Side-chain replacements in an antibody against a MOSC domain-containing protein

The target was a MOSC domain-containing protein from Eubacteriales: MWIVQGISKKKDDVWKNHQEIFLQTSKDENISLITSKGYDSLTQDIIKGFCHFKFKANFVIKGIDLEKITINTLLTIGDAVIKITEIEKKCHQQCPAFTKNHSCTLGQQIFFGKVVQEGLVKKGAKVNI

The starting antibody Fv, numbered sequentially along each chain, was: VH: DVQLQESGPSLVKPSQTLSLTCSVTGDSIQSNNVSWIRKFPGNRLEYMGYVGASGLAKYNPSLKSRISITRDTSKNQYYLDLNSVTTEDTATYYCANGILFYWGQGTLVTVSA VL: DIVLTQSPATLSVTPGNSVSLSCRASQSIDDFLHWYQQKSHESPRLLIKFANILDSGIPSRFSGSGSGTDFTLSINSVETEDFGMYFCQQLFGYNRTFGGGTKLEIK

Predicted structure:
Amino acid sequence: MWIVQGISKKKDDVWKNHQEIFLQTSKDENISLITSKGYDSLTQDIIKGFCHFKFKANFVIKGIDLEKITINTLLTIGDAVIKITEIEKKCHQQCPAFTKNHSCTLGQQIFFGKVVQEGLVKKGAKVNI
Amino acid sequence: DVQLQESGPSLVKPSQTLSLTCSVTGDSIQSNNVSWIRKFPGNRLEYMGYVGASGLAKYNPSLKSRISITRDTSKNQYYLDLNSVTTEDTATYYCANGILFYWGQGTLVTVSA
Amino acid sequence: DIVLTQSPATLSVTPGNSVSLSCRASQSIDDFLHWYQQKSHESPRLLIKFANILDSGIPSRFSGSGSGTDFTLSINSVETEDFGMYFCQQLFGYNRTFGGGTKLEIK
Repeated sequence: MWIVQGISKKKDDVWKNHQEIFLQTSKDENISLITSKGYDSLTQDIIKGFCHFKFKANFVIKGIDLEKITINTLLTIGDAVIKITEIEKKCHQQCPAFTKNHSCTLGQQIFFGKVVQEGLVKKGAKVNI
Repeated sequence: DVQLQESGPSLVKPSQTLSLTCSVTGDSIQSNNVSWIRKFPGNRLEYMGYVGASGLAKYNPSLKSRISITRDTSKNQYYLDLNSVTTEDTATYYCANGILFYWGQGTLVTVSA
Repeated sequence: DIVLTQSPATLSVTPGNSVSLSCRASQSIDDFLHWYQQKSHESPRLLIKFANILDSGIPSRFSGSGSGTDFTLSINSVETEDFGMYFCQQLFGYNRTFGGGTKLEIK
């Protein structure tokens, strides 16, 4: 089952962790999501690129099957619904993680959406398509 | 798919409270938010508000003083109460999921002395 | 409130011909617009979601276009089963609103 493992939001130019947030359609136009695997990669990869230092996720989702996620997928997350607008974050061509002996797969764990139904989302909430 | 069905009285007297129930069954591809919508004679549709699984409700501002939308998640039932009705509240009342993809069959409520 | 203005109010068409129905929003609503069909004594049937995404099971002769303030529902080669009311509905905010509808009738 897919579950919200972590919630973060930028407030006053600082990213803070939350136990819950209320998503709003007109204000939450670019929601970032990452799998648990991708989240672990942010801190644990030996070779780090720009995404490792710059990317911040609004939601960390445990157990998600990325093969079921495409553009325009409607993702139910708690009481909110997010329409997926981008799958697989495209990294900068000069990203340090792209070396001759290393391929970075972090971007494959990242996806974005916009809120199409407002609602409360708590850590531990179910996620469905 | 989600199935929704409205139930309640078909006739309510002016000044009374209109009370309707929405029973929800089906899969989990949509959130547990339920909305109420009504269609007046003459085919005008009006969104009334919603309630989420959290119990948070928001209402059409034009109805805010006299509307209540609540839920009982153990029964998968959602309730509409509209206070102080007049003949202008005569309409077909629908419940729907939060993004209005799935609608109930509707129930006509007539407000008449 | 976000006002949706549908035109024309009534559209008469001979089966086999194509039509376009208009919905205009009083402010930009991006692609947050649905189209519904409603026949007499039935609940609304979702046709198009988010301006241009055809709902599952809806015939391909239906299509939607537009974003921002101007939206169009197109029906190519209208069939007799297509006659009825058509409504647009915005979901840009929590307080959804509907257009006044277009009645599609046989010429």

All structures and outcomes described here were computed, and none was measured in an experiment.

Trial 1 combined heavy-chain S28H and G52N with light-chain F50M and I53N, and the variant underperformed the starting design badly in silico. No reliable pose emerged. Light-chain Phe50 had lain against target Leu74, Lys83 and Val116, and Ile53 against target Asn72, so losing that nonpolar surface may have contributed.

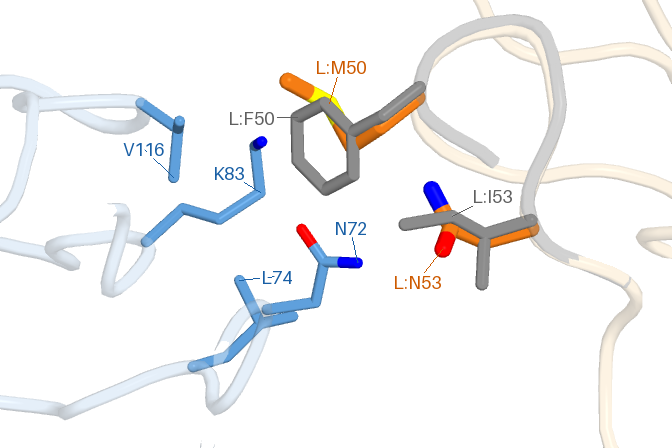
Light-chain F50M and I53N are overlaid on the earlier pose near target Asn72, Leu74, Lys83 and Val116, with old side chains gray, new ones orange and target residues blue. Each close-up shows one of several predicted models, with close polar atoms joined by dashes; some don't hold up in repeat predictions, and the text doesn't count them.

Trial 2 made heavy-chain V34L and L56Y and light-chain I53L and F92Y. Predicted binding was stronger, and this variant became the parent, the basis for further replacements. Heavy-chain Leu34 made no lasting target contact, while Tyr56 still met target Phe22. Light-chain Leu53 stayed against target Asn72, and Tyr92 kept a backbone hydrogen bond to target Thr25 and packing against Ser26. Pairing two aromatic rings at Phe22 may have helped, but the unchanged contacts left the gain unexplained.

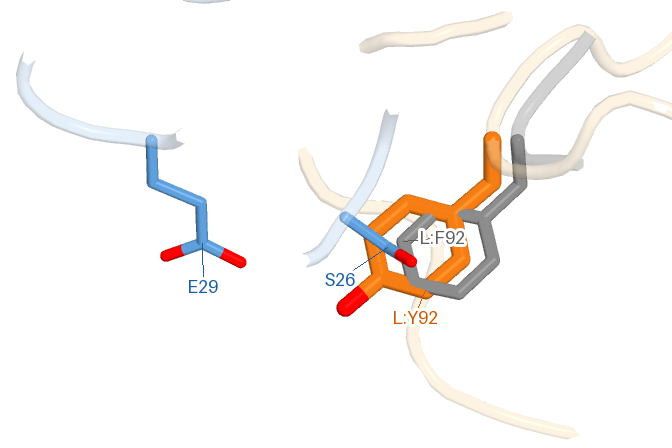
Light-chain F92Y is shown with target Ser26 and Glu29.

Trial 3 introduced heavy-chain I29V and I99V, which performed about as well as the parent in silico and were not kept. Val29 gained a backbone hydrogen bond to target Thr76. In CDR-H3, Val99 preserved isoleucine's packing and backbone hydrogen bond with target Gln117 and also touched Val81. Extra contacts thus brought no evident benefit.

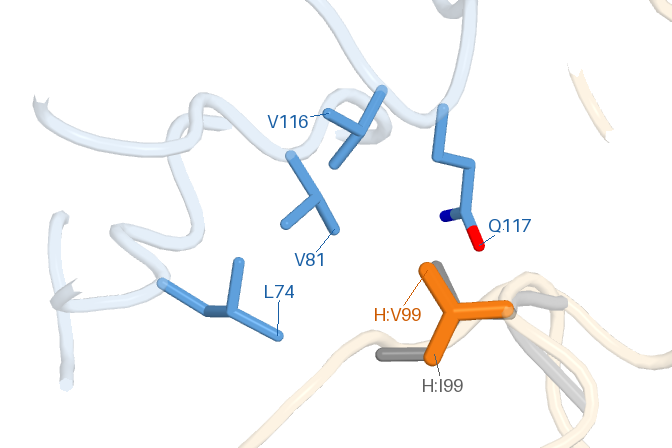
Heavy-chain I99V is shown with target Leu74, Val81, Val116 and Gln117.

In trial 4, heavy-chain N33R with light-chain D30S, L91N and Y92S was predicted to bind much more weakly. Heavy-chain Arg33 added a salt bridge to target Glu118, and light-chain Asn91 hydrogen-bonded to the target Val116 backbone. However, Glu118 lost its hydrogen bond with heavy-chain Tyr50 and its packing with light-chain Tyr94. The light-chain serines also gave up the Asp30 salt bridge to target Lys114 and the Tyr92 packing on target Ser26. These losses apparently outweighed the gains.

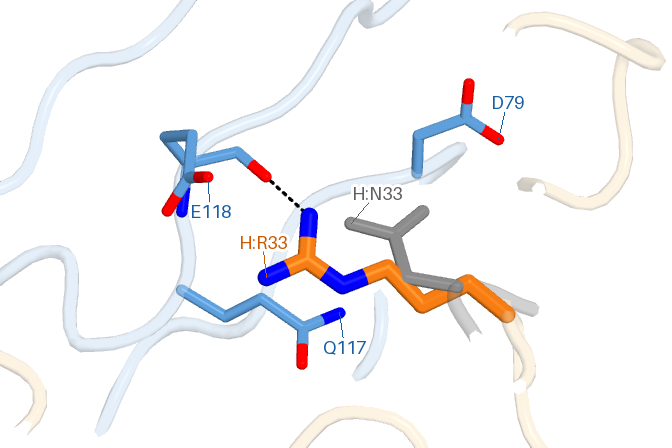
Heavy-chain N33R is shown with target Asp79, Gln117 and Glu118.

Trial 5 paired heavy-chain I99L with light-chain G93S, and the pair outperformed the parent in silico and was carried forward. Leu99 kept the backbone hydrogen bond to target Gln117, but its packing moved from that residue to Val81 and Val116. Light-chain Ser93, like the glycine, only grazed target Thr25. A better fit between leucine and the nonpolar valines was a plausible cause, though neither replacement was tested alone.

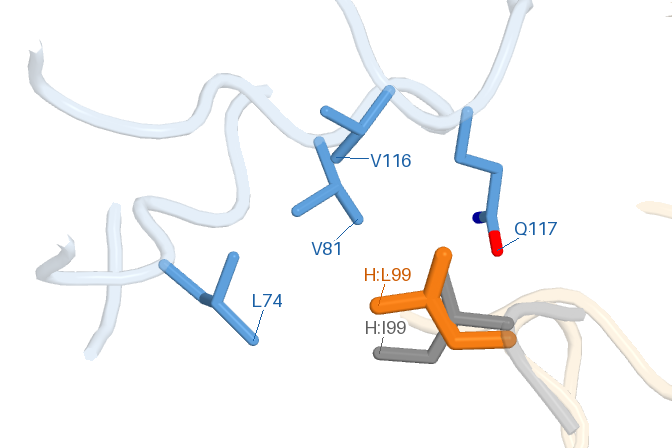
Heavy-chain I99L is shown with target Leu74, Val81, Val116 and Gln117.

Trial 6 brought heavy-chain N33W and L99M together with light-chain D31W and Y92S. Predicted binding was far weaker, and the complex could not be modelled with confidence. Light-chain Asp31 had formed salt bridges with target Lys83 and Lys114, which tryptophan cannot do. The other tryptophan may have been too bulky where heavy-chain Asn33 had met target Gln117.

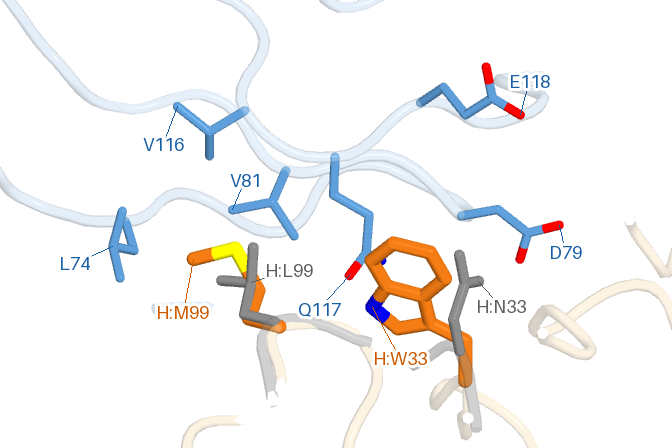
Heavy-chain L99M and N33W are overlaid on the earlier pose near target Leu74, Asp79, Val81, Val116, Gln117 and Glu118.

With heavy-chain G52R, S54T and F101H and light-chain L53F, trial 7 underperformed by a wide margin in silico. The pose was uncertain. In the parent, heavy-chain Gly52 had sat near target Asp79, Ser54 had hydrogen-bonded to it, and Phe101 had covered target Leu74. Arginine may have crowded CDR-H2 despite its complementary charge, and histidine offered leucine a more polar partner.

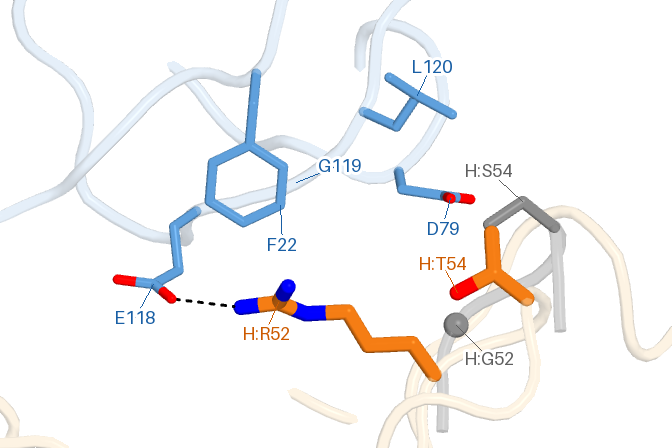
Heavy-chain G52R and S54T are shown with target Phe22, Asp79, Glu118, Gly119 and Leu120.

Trial 8 tested heavy-chain L99R with light-chain D31N, F32Y and Y92V, a set predicted to bind far more weakly. It yielded no dependable pose. Arginine put a charge where heavy-chain Leu99 had met the target valines, and light-chain Asn31 removed the charge facing the target lysines. Either could have been costly.

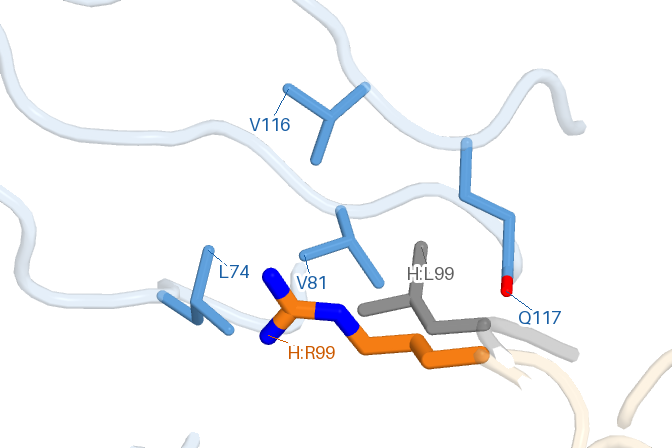
Heavy-chain L99R is overlaid on the earlier pose near target Leu74, Val81, Val116 and Gln117.

For trial 9, heavy-chain N32H, K58Q and F101I with light-chain F32N gave much weaker predicted binding. Heavy-chain Gln58 lost lysine's salt bridge to target Glu118, and Ile101 scarcely reached target Leu74. Light-chain Asn32 gave up phenylalanine's packing against target Thr25, Lys114 and Val116. Hydrogen bonds shifted elsewhere, and the one from the heavy-chain Leu99 backbone to target Gln117 disappeared. Losing two rings and a charge probably loosened the interface.

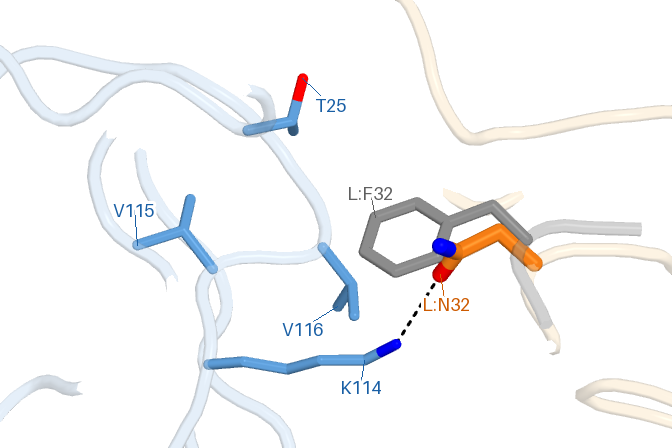
Light-chain F32N is shown with target Thr25, Lys114, Val115 and Val116.

Trial 10, comprising heavy-chain S54H, Y56F and G98Q and light-chain F32M, underperformed in silico. Heavy-chain Phe56 still met target Phe22, and Gln98 gained packing against target Gln117. However, heavy-chain residues 54 and 99 lost their backbone hydrogen bonds to target Asp79 and Gln117, respectively. Light-chain Met32 retained only target Val116, suggesting that a flexible chain covered this patch less well than a ring.

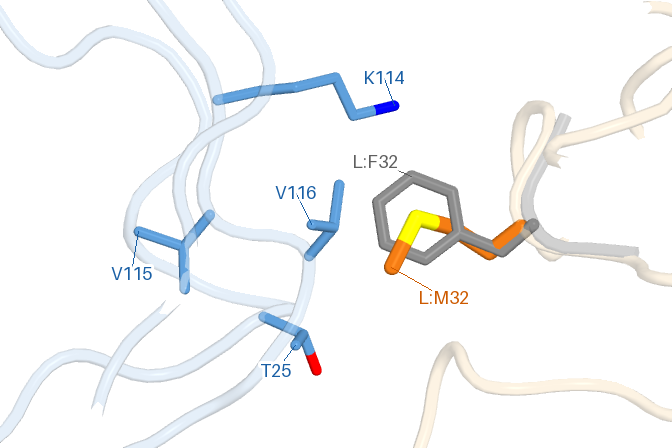
Light-chain F32M is shown with target Thr25, Lys114, Val115 and Val116.

Trial 11 used heavy-chain S31Y, Y56E and L99W with light-chain F50V. Predicted binding was far weaker, with no trustworthy pose. Glutamate replaced the ring beside target Phe22, tryptophan may have overfilled the site at target Val81 and Val116, and valine was probably too short to span the contacts of light-chain Phe50.

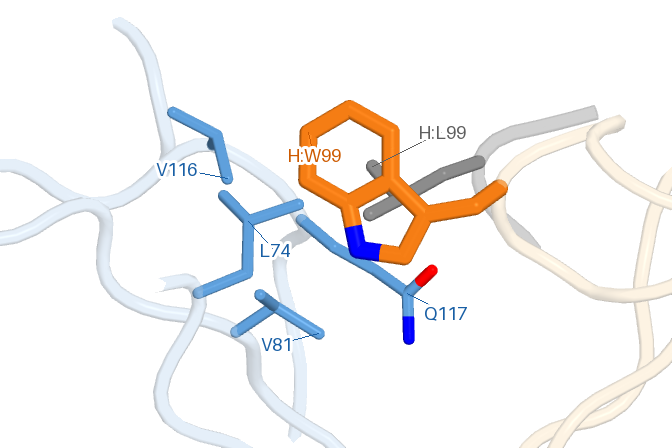
Heavy-chain L99W is overlaid on the earlier pose near target Leu74, Val81, Val116 and Gln117.

Trial 12 joined heavy-chain G52A, A53P and K58R to light-chain L91G. The variant was predicted to bind more tightly and became the parent. Heavy-chain Ala52 packed against target Asp79, which glycine had only brushed, and Arg58 preserved the salt bridge to target Glu118. Light-chain residue 91 remained marginal. The gain came even though heavy-chain Pro53 lost a backbone hydrogen bond to Asp79 and Leu99 left target Val81. Alanine and proline may have helped by stiffening CDR-H2.

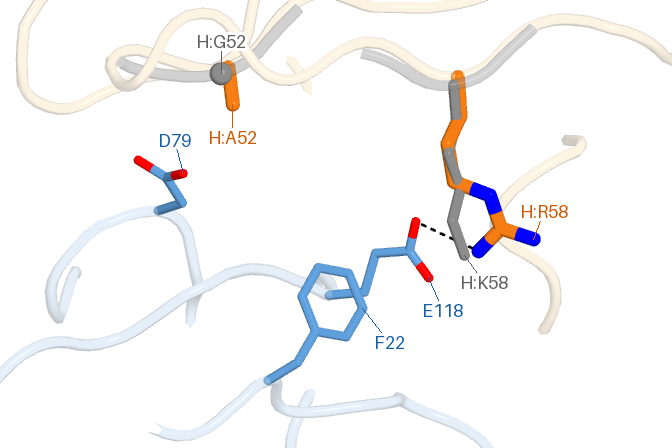
Heavy-chain K58R and G52A are shown with target Phe22, Asp79 and Glu118.

In trial 13, heavy-chain S31Q with light-chain G91M, Y92R and R96W weakened predicted binding. Heavy-chain Gln31 reached target Lys126, and light-chain Arg92 added a salt bridge to target Glu29 and a hydrogen bond to the Thr25 backbone. Yet light-chain residues 92 and 94 no longer packed against target Ser26 and Glu118, respectively, while Met91 and Trp96 made only glancing contact. The new polar bonds apparently did not repay the lost aromatic packing.

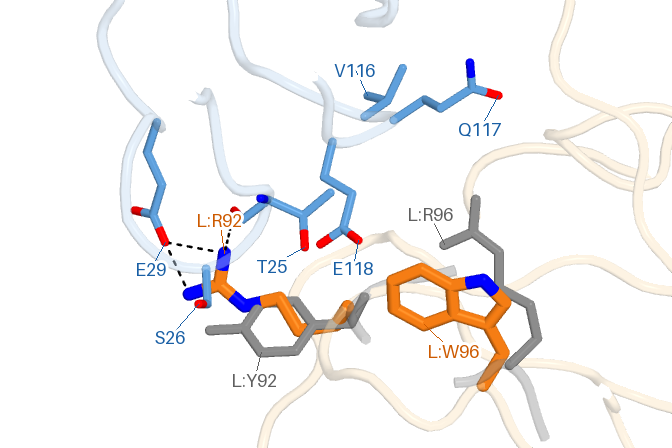
Light-chain Y92R and R96W are shown with target Thr25, Ser26, Glu29, Val116, Gln117 and Glu118.

Trial 14 combined heavy-chain L99Q with light-chain D31W, G91N and Y94E, and it underperformed the parent in silico. Heavy-chain Gln99 traded nonpolar packing for side-chain hydrogen bonds to target Gln117 and the Val116 backbone, which light-chain Asn91 also bonded. Light-chain Trp31 lay against target Lys83, Lys114 and Val116 but forfeited aspartate's salt bridges. Light-chain Glu94 hydrogen-bonded to target Thr25 yet sat close to Glu118, where like charges probably repelled.

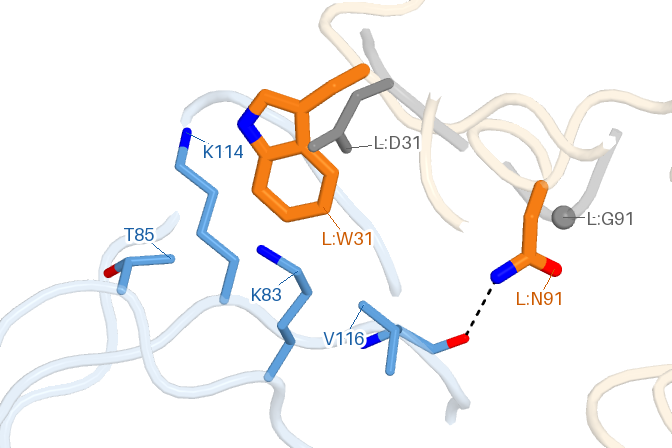
Light-chain D31W and G91N are shown with target Lys83, Thr85, Lys114 and Val116.

The best design came from trial 12 and far outperformed the start in silico, with a confidently modelled interface. It carried heavy-chain V34L, G52A, A53P, L56Y, K58R and I99L, and light-chain I53L, L91G, F92Y and G93S.

Its sequence was: VH: DVQLQESGPSLVKPSQTLSLTCSVTGDSIQSNNLSWIRKFPGNRLEYMGYVAPSGYARYNPSLKSRISITRDTSKNQYYLDLNSVTTEDTATYYCANGLLFYWGQGTLVTVSA VL: DIVLTQSPATLSVTPGNSVSLSCRASQSIDDFLHWYQQKSHESPRLLIKFANLLDSGIPSRFSGSGSGTDFTLSINSVETEDFGMYFCQQGYSYNRTFGGGTKLEIK

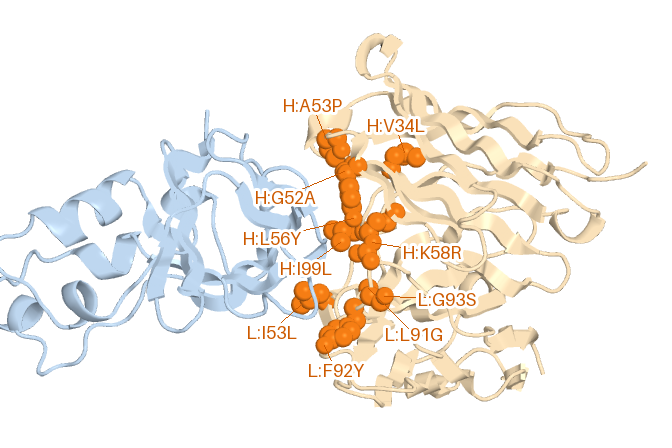
The final complex is shown with the target pale blue, the binder pale orange and the replaced side chains as orange spheres.

The predictions favored nonpolar coverage of target Leu74 and Val116 by heavy-chain Leu99 and Phe101 and light-chain Phe32 and Phe50, with light-chain Leu53 beside target Asn72. They favored aromatic rings at heavy-chain 56, against target Phe22, and light-chain 92, against target Ser26. Charges were best matched, with light-chain Asp30 and Asp31 at the target lysines, and heavy-chain Arg58 at target Glu118, supported by heavy-chain Tyr50 and light-chain Tyr94. Small side chains suited heavy-chain 52 and 54 beside target Asp79, and heavy-chain Asn33 and the Leu99 backbone held target Gln117.

Since replacements came in groups, the cautions are inferences. The predictions disfavored bulk at heavy-chain 33 and 52, polar or oversized residues at heavy-chain 99, an acid near target Glu118, and giving up established rings or salt bridges for new polar contacts.